A nanobody against the transcriptional regulator NmtR

The starting design was a 112-residue nanobody (VHH), modelled against helices and adjoining loop residues of the HTH-type transcriptional regulator NmtR. All structures and binding outcomes described here were computed, not measured.

Target sequence: MLHGDLTTAKKYFFSALSDETRLSILYALKENGGMCVNDICEATGKDQSLISHHMACLRNCGLVNTEKDGKFVVYSIKNELISQILDLSDKHVKEMFEGILSCEVVKNKRSS

Starting design: EVQLVESGGGLVQAGGSLRLSCVASGIRGRLIWMAWYRQPPGNERDWVATILSGSTFYADSVKGRFTVSRDNAKNTLYLQMNSLEPEDTATYYCWDEDRKIWGQGTLVTVSS

In silico complex, binder last:
Amino acid sequence: MLHGDLTTAKKYFFSALSDETRLSILYALKENGGMCVNDICEATGKDQSLISHHMACLRNCGLVNTEKDGKFVVYSIKNELISQILDLSDKHVKEMFEGILSCEVVKNKRSS
Amino acid sequence: EVQLVESGGGLVQAGGSLRLSCVASGIRGRLIWMAWYRQPPGNERDWVATILSGSTFYADSVKGRFTVSRDNAKNTLYLQMNSLEPEDTATYYCWDEDRKIWGQGTLVTVSS
């Protein structure tokens, strides 16, 4: 696997962010700080197997950190840079909401 | 079993104000990603406002007049509606984005 490809790395990074459940997890972590899987399940209303799958994806893509606290694994936002990316996306989406929702390129991605 | 119950709707004259509430029951933890929608008589359900963690988003038609907020201690989402216009007449629905559930709705009628 080619790990030095900047274009591929940036593509994978943004792809990790483009999921409703992973977004909900990241915002829960941003608001609450460190959370174990059970806390994340309660905050998102999703079951443990689905959350565990998404946490593996977020960890592998460098969006969250893990820390052991006894027998629990505690997840947190990777760093301030990730938090800032979420904040900037909020600001942009506030300005461009209707334009983004009607974007033909994104809506037709599968067909083109 | 999570349920959302809206209240606070009623008849109000143009220029008036109302505050809607949405109480979530059966939830432990916080309401991370919640929204208000409205369905005018004979029309489709339209997005009004969203709260995602500490960030709020509004449809252009309600910016500056409506404010979405939450009280996590009470598991309650609010919509403060000021400077109401006859075009704001609709049934207002609470939506939990994570759990994909709707409330039952509360009717708001704005008379001229």

Numbering runs sequentially along each chain rather than by an antibody scheme, and residues belong to the nanobody unless marked as the target's.

In CDR1, Arg28 formed a salt bridge with target Glu42, Arg30 engaged target Glu31 and Asn32, and Ile32 rested on target Ala28. In CDR2, Leu52 and Ser53 lay against target Tyr27, Ser55 hydrogen-bonded to target Asp90, and Phe57 covered target Asp90, Val93 and Lys94. In CDR3, Asp98 and Arg99 met the target stretch from Glu42 to Lys46, while Glu97 and Lys100 sat near target Glu20. The framework placed Trp47 on target Phe97 and paired Arg70 with target Glu31. Each mutant was compared with the incumbent, the best design up to that point.

1. The CDR3 mutation p.Asp98Lys was predicted to impair binding. Asp98 had hydrogen-bonded to target Ser24, leaned on target Thr44 and made a backbone hydrogen bond with target Lys46. The mutant could not be placed reliably, so its contacts were unknown. A long, positive side chain probably could not stand in for a short hydrogen-bond acceptor.

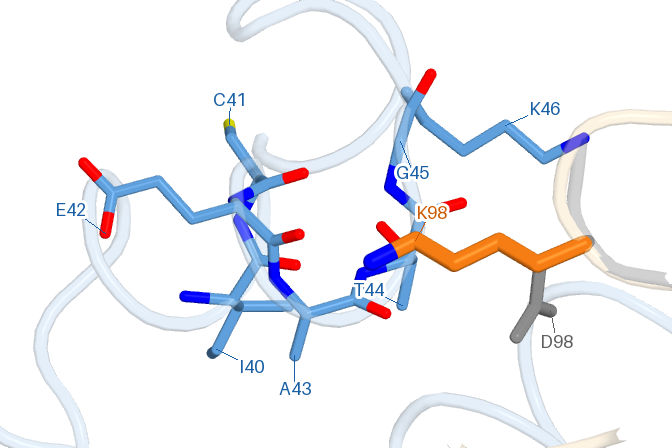
The p.Asp98Lys mutant laid onto the earlier pose beside target Ile40 to Lys46, with the old side chain gray, the new one orange and target residues blue. Throughout, dashed lines are the polar contacts of just the one model drawn; only those that persist from model to model count as bonds in the text.

2. In CDR2, p.Phe57Leu gave a predicted loss. The phenyl ring had spanned target Asp90, Val93 and Lys94, and with leucine no dependable binding mode emerged. Leucine is also hydrophobic, which suggested that the ring's breadth or flatness mattered.

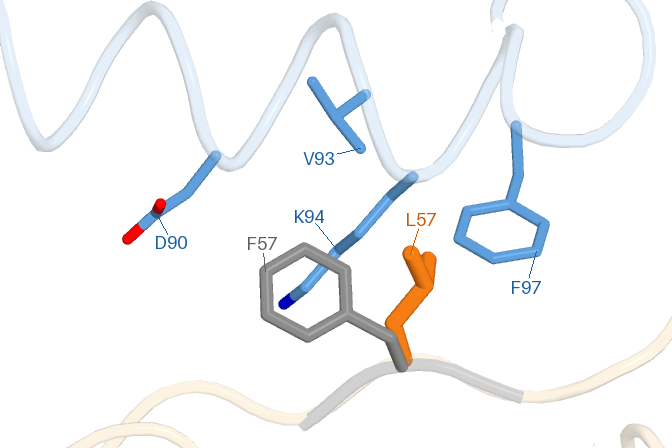
The p.Phe57Leu mutant laid onto the earlier pose, with target Asp90, Val93, Lys94 and Phe97.

3. At the same position, p.Phe57Ser was inferior by the score, and the nanobody's placement was again uncertain. Small, polar serine offers little surface to lay along a helix, so both substitutions pointed to a need for a large, flat side chain.

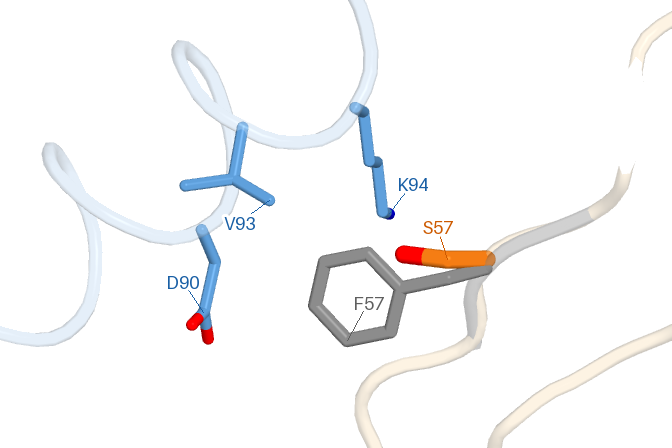
The p.Phe57Ser mutant laid onto the earlier pose, with target Asp90, Val93 and Lys94.

4. With p.Arg28Tyr in CDR1, computed binding went down. Arginine had paired with the carboxylate of target Glu42, which neutral tyrosine cannot do by charge. Losing that salt bridge was a plausible cause, although the mutant gave no trustworthy structure to check.

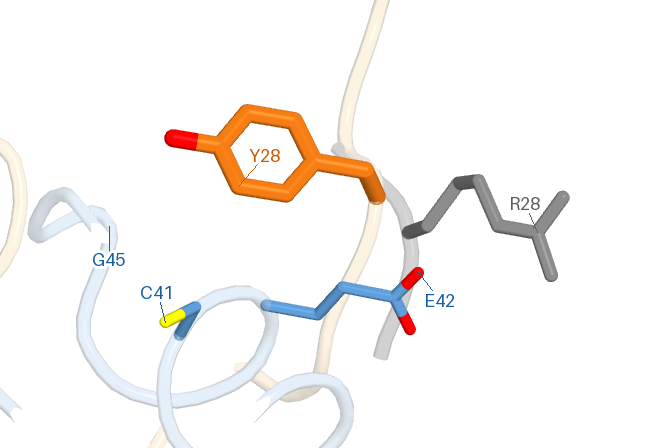
The p.Arg28Tyr mutant laid onto the earlier pose, with target Cys41, Glu42 and Gly45.

5. The CDR2 mutation p.Leu52Val was predicted to impair binding. Leu52 had rested against target Tyr27, whereas the valine mutant had no well-defined position on the target. Valine is shorter and branches nearer the backbone, so it may have fallen short of the ring.

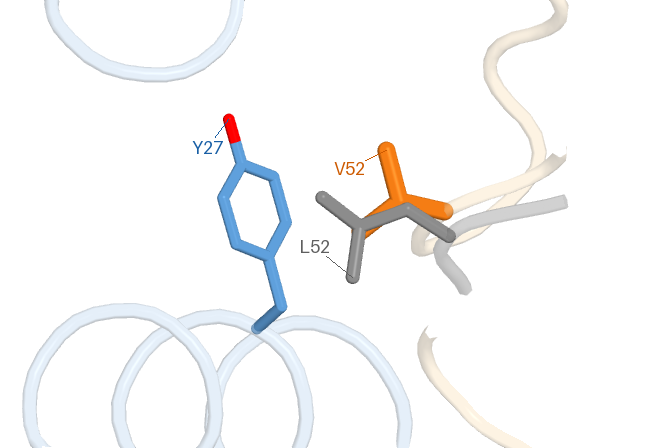
Close-up of p.Leu52Val with target Tyr27.

6. In CDR3, p.Glu97Asn produced a predicted gain. Glu97 had held a negative charge close to target Glu20, while asparagine only grazed that residue. The benefit probably came from relieving repulsion, since no new bond appeared. This mutant became the incumbent.

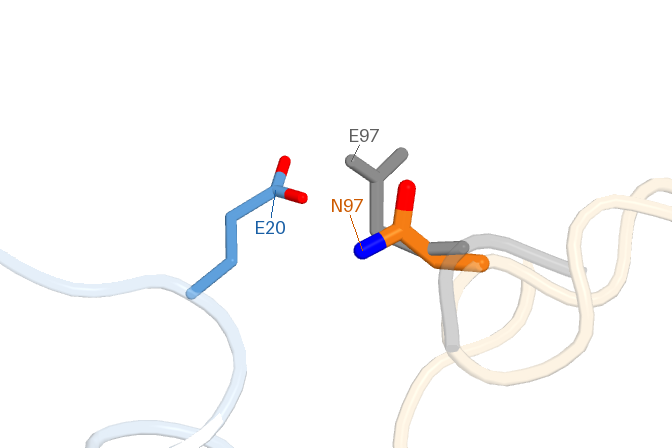
Close-up of p.Glu97Asn with target Glu20.

7. On that background, p.Asn97Asp sent computed binding sharply down. The light contact with target Glu20 gave way to a complex too uncertain to interpret. Aspartate has almost the same shape as asparagine, so the return of negative charge was the likely cause. Asn97 was kept.

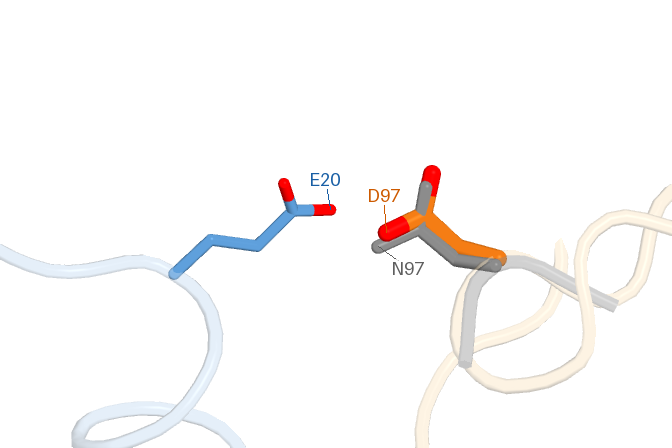
Close-up of p.Asn97Asp with target Glu20.

8. Back in CDR2, p.Leu52Ser brought a large predicted loss, and the mutant could not be positioned with confidence. Serine lacks the hydrocarbon bulk that leucine had set against target Tyr27. Together with the valine result, this suggested that the site needed a nonpolar side chain of sufficient reach.

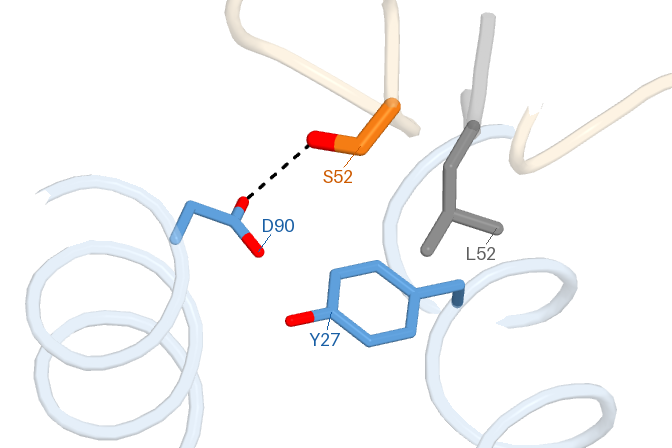
Close-up of p.Leu52Ser with target Tyr27 and Asp90.

9. The CDR2 mutation p.Thr56His left computed binding essentially unchanged. Threonine and histidine each only brushed target Lys94, as would be expected of a side chain at the margin of the interface. The incumbent retained Thr56.

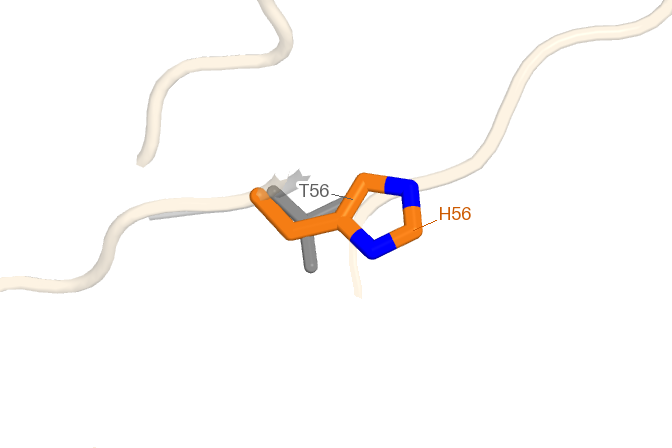
Close-up of p.Thr56His, with no target residue near enough to be drawn.

10. In CDR1, p.Arg30Ile was superior by the score. In the incumbent, Arg30 had lain against target Asn32 and hydrogen-bonded to it. Isoleucine made only glancing contact with target Ala28, Asn32 and Ala43, while Ser53 gained packing against target Glu31. A compact nonpolar residue may have suited the nearby alanines and let CDR2 settle closer. The mutation was carried forward with Asn97.

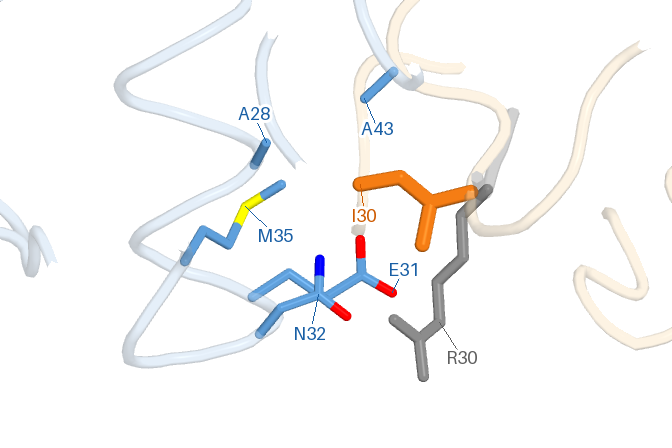
Close-up of p.Arg30Ile with target Ala28, Glu31, Asn32, Met35 and Ala43.

11. Nearby, p.Ile32Phe was predicted to impair binding severely. Ile32 had nestled against target Ser24, Ala28 and Ala43, and phenylalanine kept these partners while adding target Tyr27. Ser55 also gained packing against target Asp90, and Asn97 a hydrogen bond to target Glu20. However, Ser53 lost its hydrogen bond to the target Tyr27 backbone and its packing against target Glu31. The bulky ring may have shifted the neighbouring loop at a cost that the added contacts did not repay.

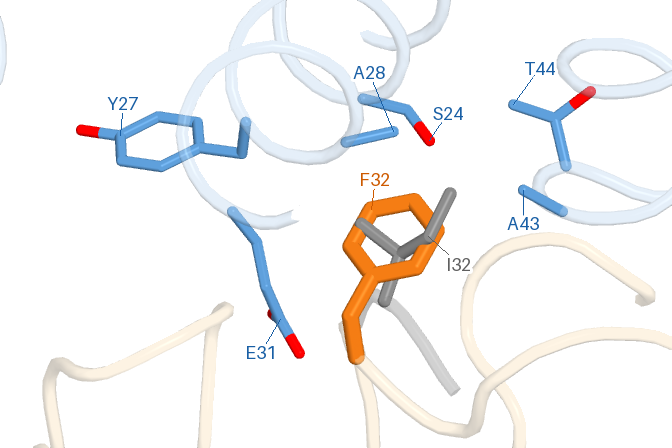
Close-up of p.Ile32Phe with target Ser24, Tyr27, Ala28, Glu31, Ala43 and Thr44.

12. The CDR2 mutant p.Ser53Tyr was far inferior by the score. Serine had fitted closely against target Tyr27 and Glu31, hydrogen-bonding to Glu31 and to the backbone of Tyr27. No reliable arrangement was found with tyrosine, probably because so tight a spot had no room for a ring.

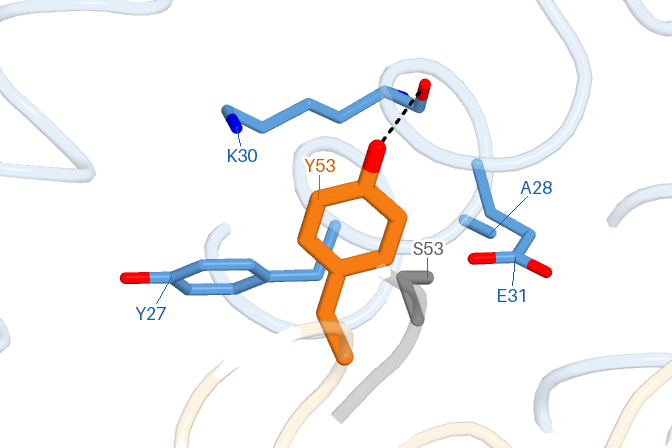
Close-up of p.Ser53Tyr with target Tyr27, Ala28, Lys30 and Glu31.

13. With p.Ile32Thr in CDR1, computed binding went down. Threonine touched target Tyr27 and Ala28 but gave up isoleucine's packing against target Ser24 and Ala43. Since a larger aromatic and a smaller polar residue had both fared worse, the site appeared to favor a medium-sized aliphatic one.

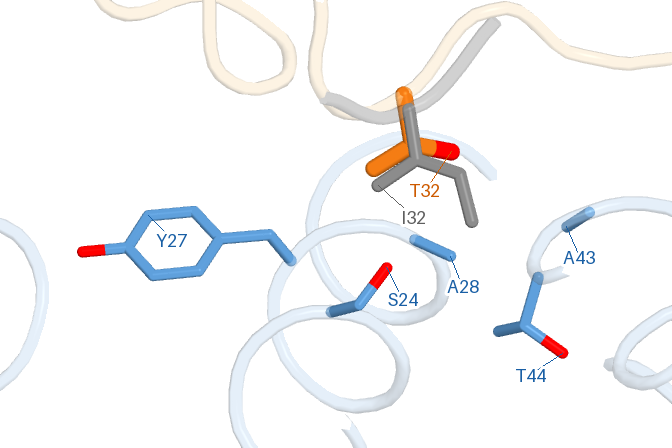
Close-up of p.Ile32Thr with target Ser24, Tyr27, Ala28, Ala43 and Thr44.

14. In CDR3, p.Asn97Arg gave a large predicted loss. Arginine turned a faint contact with target Glu20 into a salt bridge, while Ser53 lost its packing against target Glu31. These contacts did not readily explain so large a drop. Arginine's bulk, or its charge near Lys100, may have been unwelcome, and neutral asparagine remained the best residue tried here.

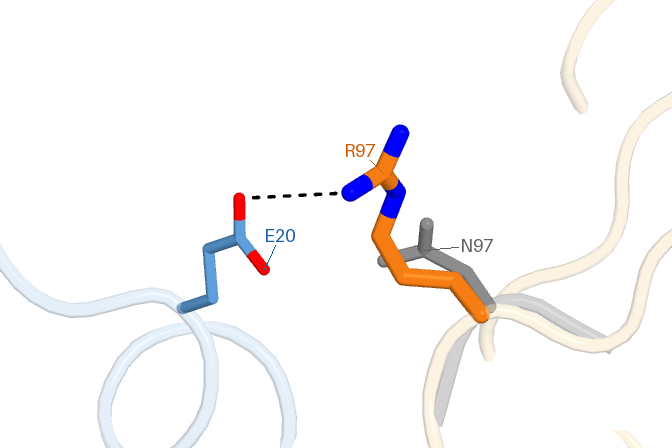
Close-up of p.Asn97Arg with target Glu20.

15. Also in CDR3, p.Arg99Thr was predicted to impair binding greatly. Arg99 had hydrogen-bonded to the backbone of target Glu42 and Ala43 and lain across target Gly45. The mutant's contacts could not be assigned with any certainty. Carbonyls exposed at a helix end suit a long, positive donor, and threonine probably could not fill that role.

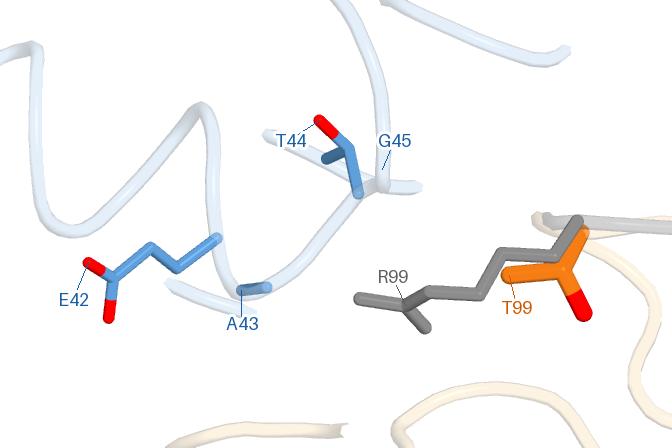
Close-up of p.Arg99Thr with target Glu42, Ala43, Thr44 and Gly45.

16. With p.Ser53Gly in CDR2, computed binding went up. Glycine gave up serine's hydrogen bonds and packing with target Tyr27 and Glu31 and only skimmed both, so the contacts alone did not explain the gain. Less crowding or greater backbone freedom would fit both this result and the tyrosine one. Gly53 joined Ile30 and Asn97 in the incumbent.

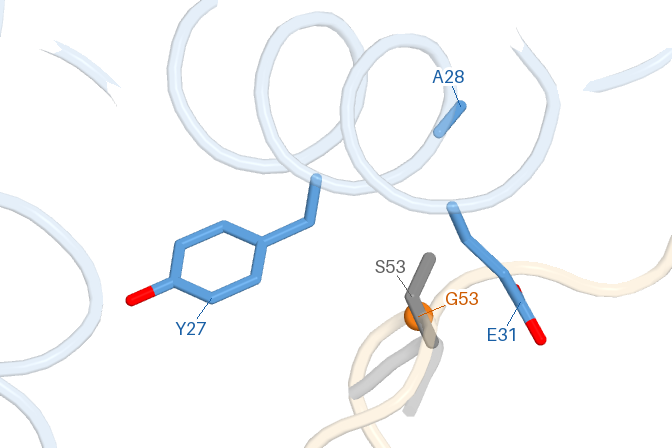
Close-up of p.Ser53Gly with target Tyr27, Ala28 and Glu31.

17. At the adjacent position, p.Gly54Trp was far inferior by the score. Glycine had scarcely reached target Glu31, whereas tryptophan lay against it, and Phe57 gained packing against target Val93. The added contacts did not account for the loss, but the CDR2 turn may have needed glycine's flexibility or small size. Gly54 was kept.

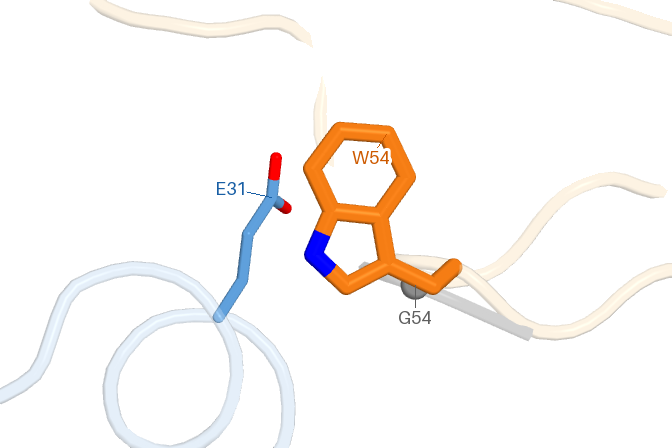
Close-up of p.Gly54Trp with target Glu31.

The best design overall was mutant 16, which combined p.Arg30Ile, p.Ser53Gly and p.Glu97Asn. It showed a large predicted gain over the start, and its interface was modelled with confidence.

Final design: EVQLVESGGGLVQAGGSLRLSCVASGIRGILIWMAWYRQPPGNERDWVATILGGSTFYADSVKGRFTVSRDNAKNTLYLQMNSLEPEDTATYYCWDNDRKIWGQGTLVTVSS

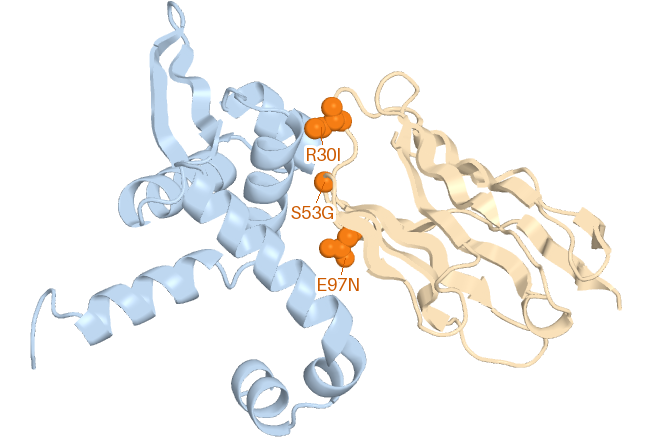
The whole final complex, with the target pale blue, the nanobody pale orange and the side chains that differ from the start as orange spheres.

The predictions favored a binder that met the target's helices with well-fitted nonpolar side chains: Ile30 on target Ala43, Ile32 among target Ser24, Ala28 and Ala43, Leu52 on target Tyr27, and aromatic Phe57 across target Asp90 and Lys94. They also favored Arg28 opposite target Glu42, a short acceptor at Asp98 for target Ser24, and a long donor at Arg99 for the backbone of target Glu42 and Ala43. Trp33, Trp47, Ser55, Arg70 and Lys100 made further contacts, the last two as salt bridges to target glutamates, but none was tested by mutation.

Elsewhere the predictions favored modest residues, with neutral asparagine at 97 and glycines at 53 and 54, while position 56 tolerated histidine. They disfavored either charge at 97, aromatic bulk at 32, 53 or 54, smaller side chains at 32, 52, 57 or 99, and removing or reversing the charges at 28 and 98, respectively. Against this target, an extra contact or salt bridge was not enough to raise computed binding.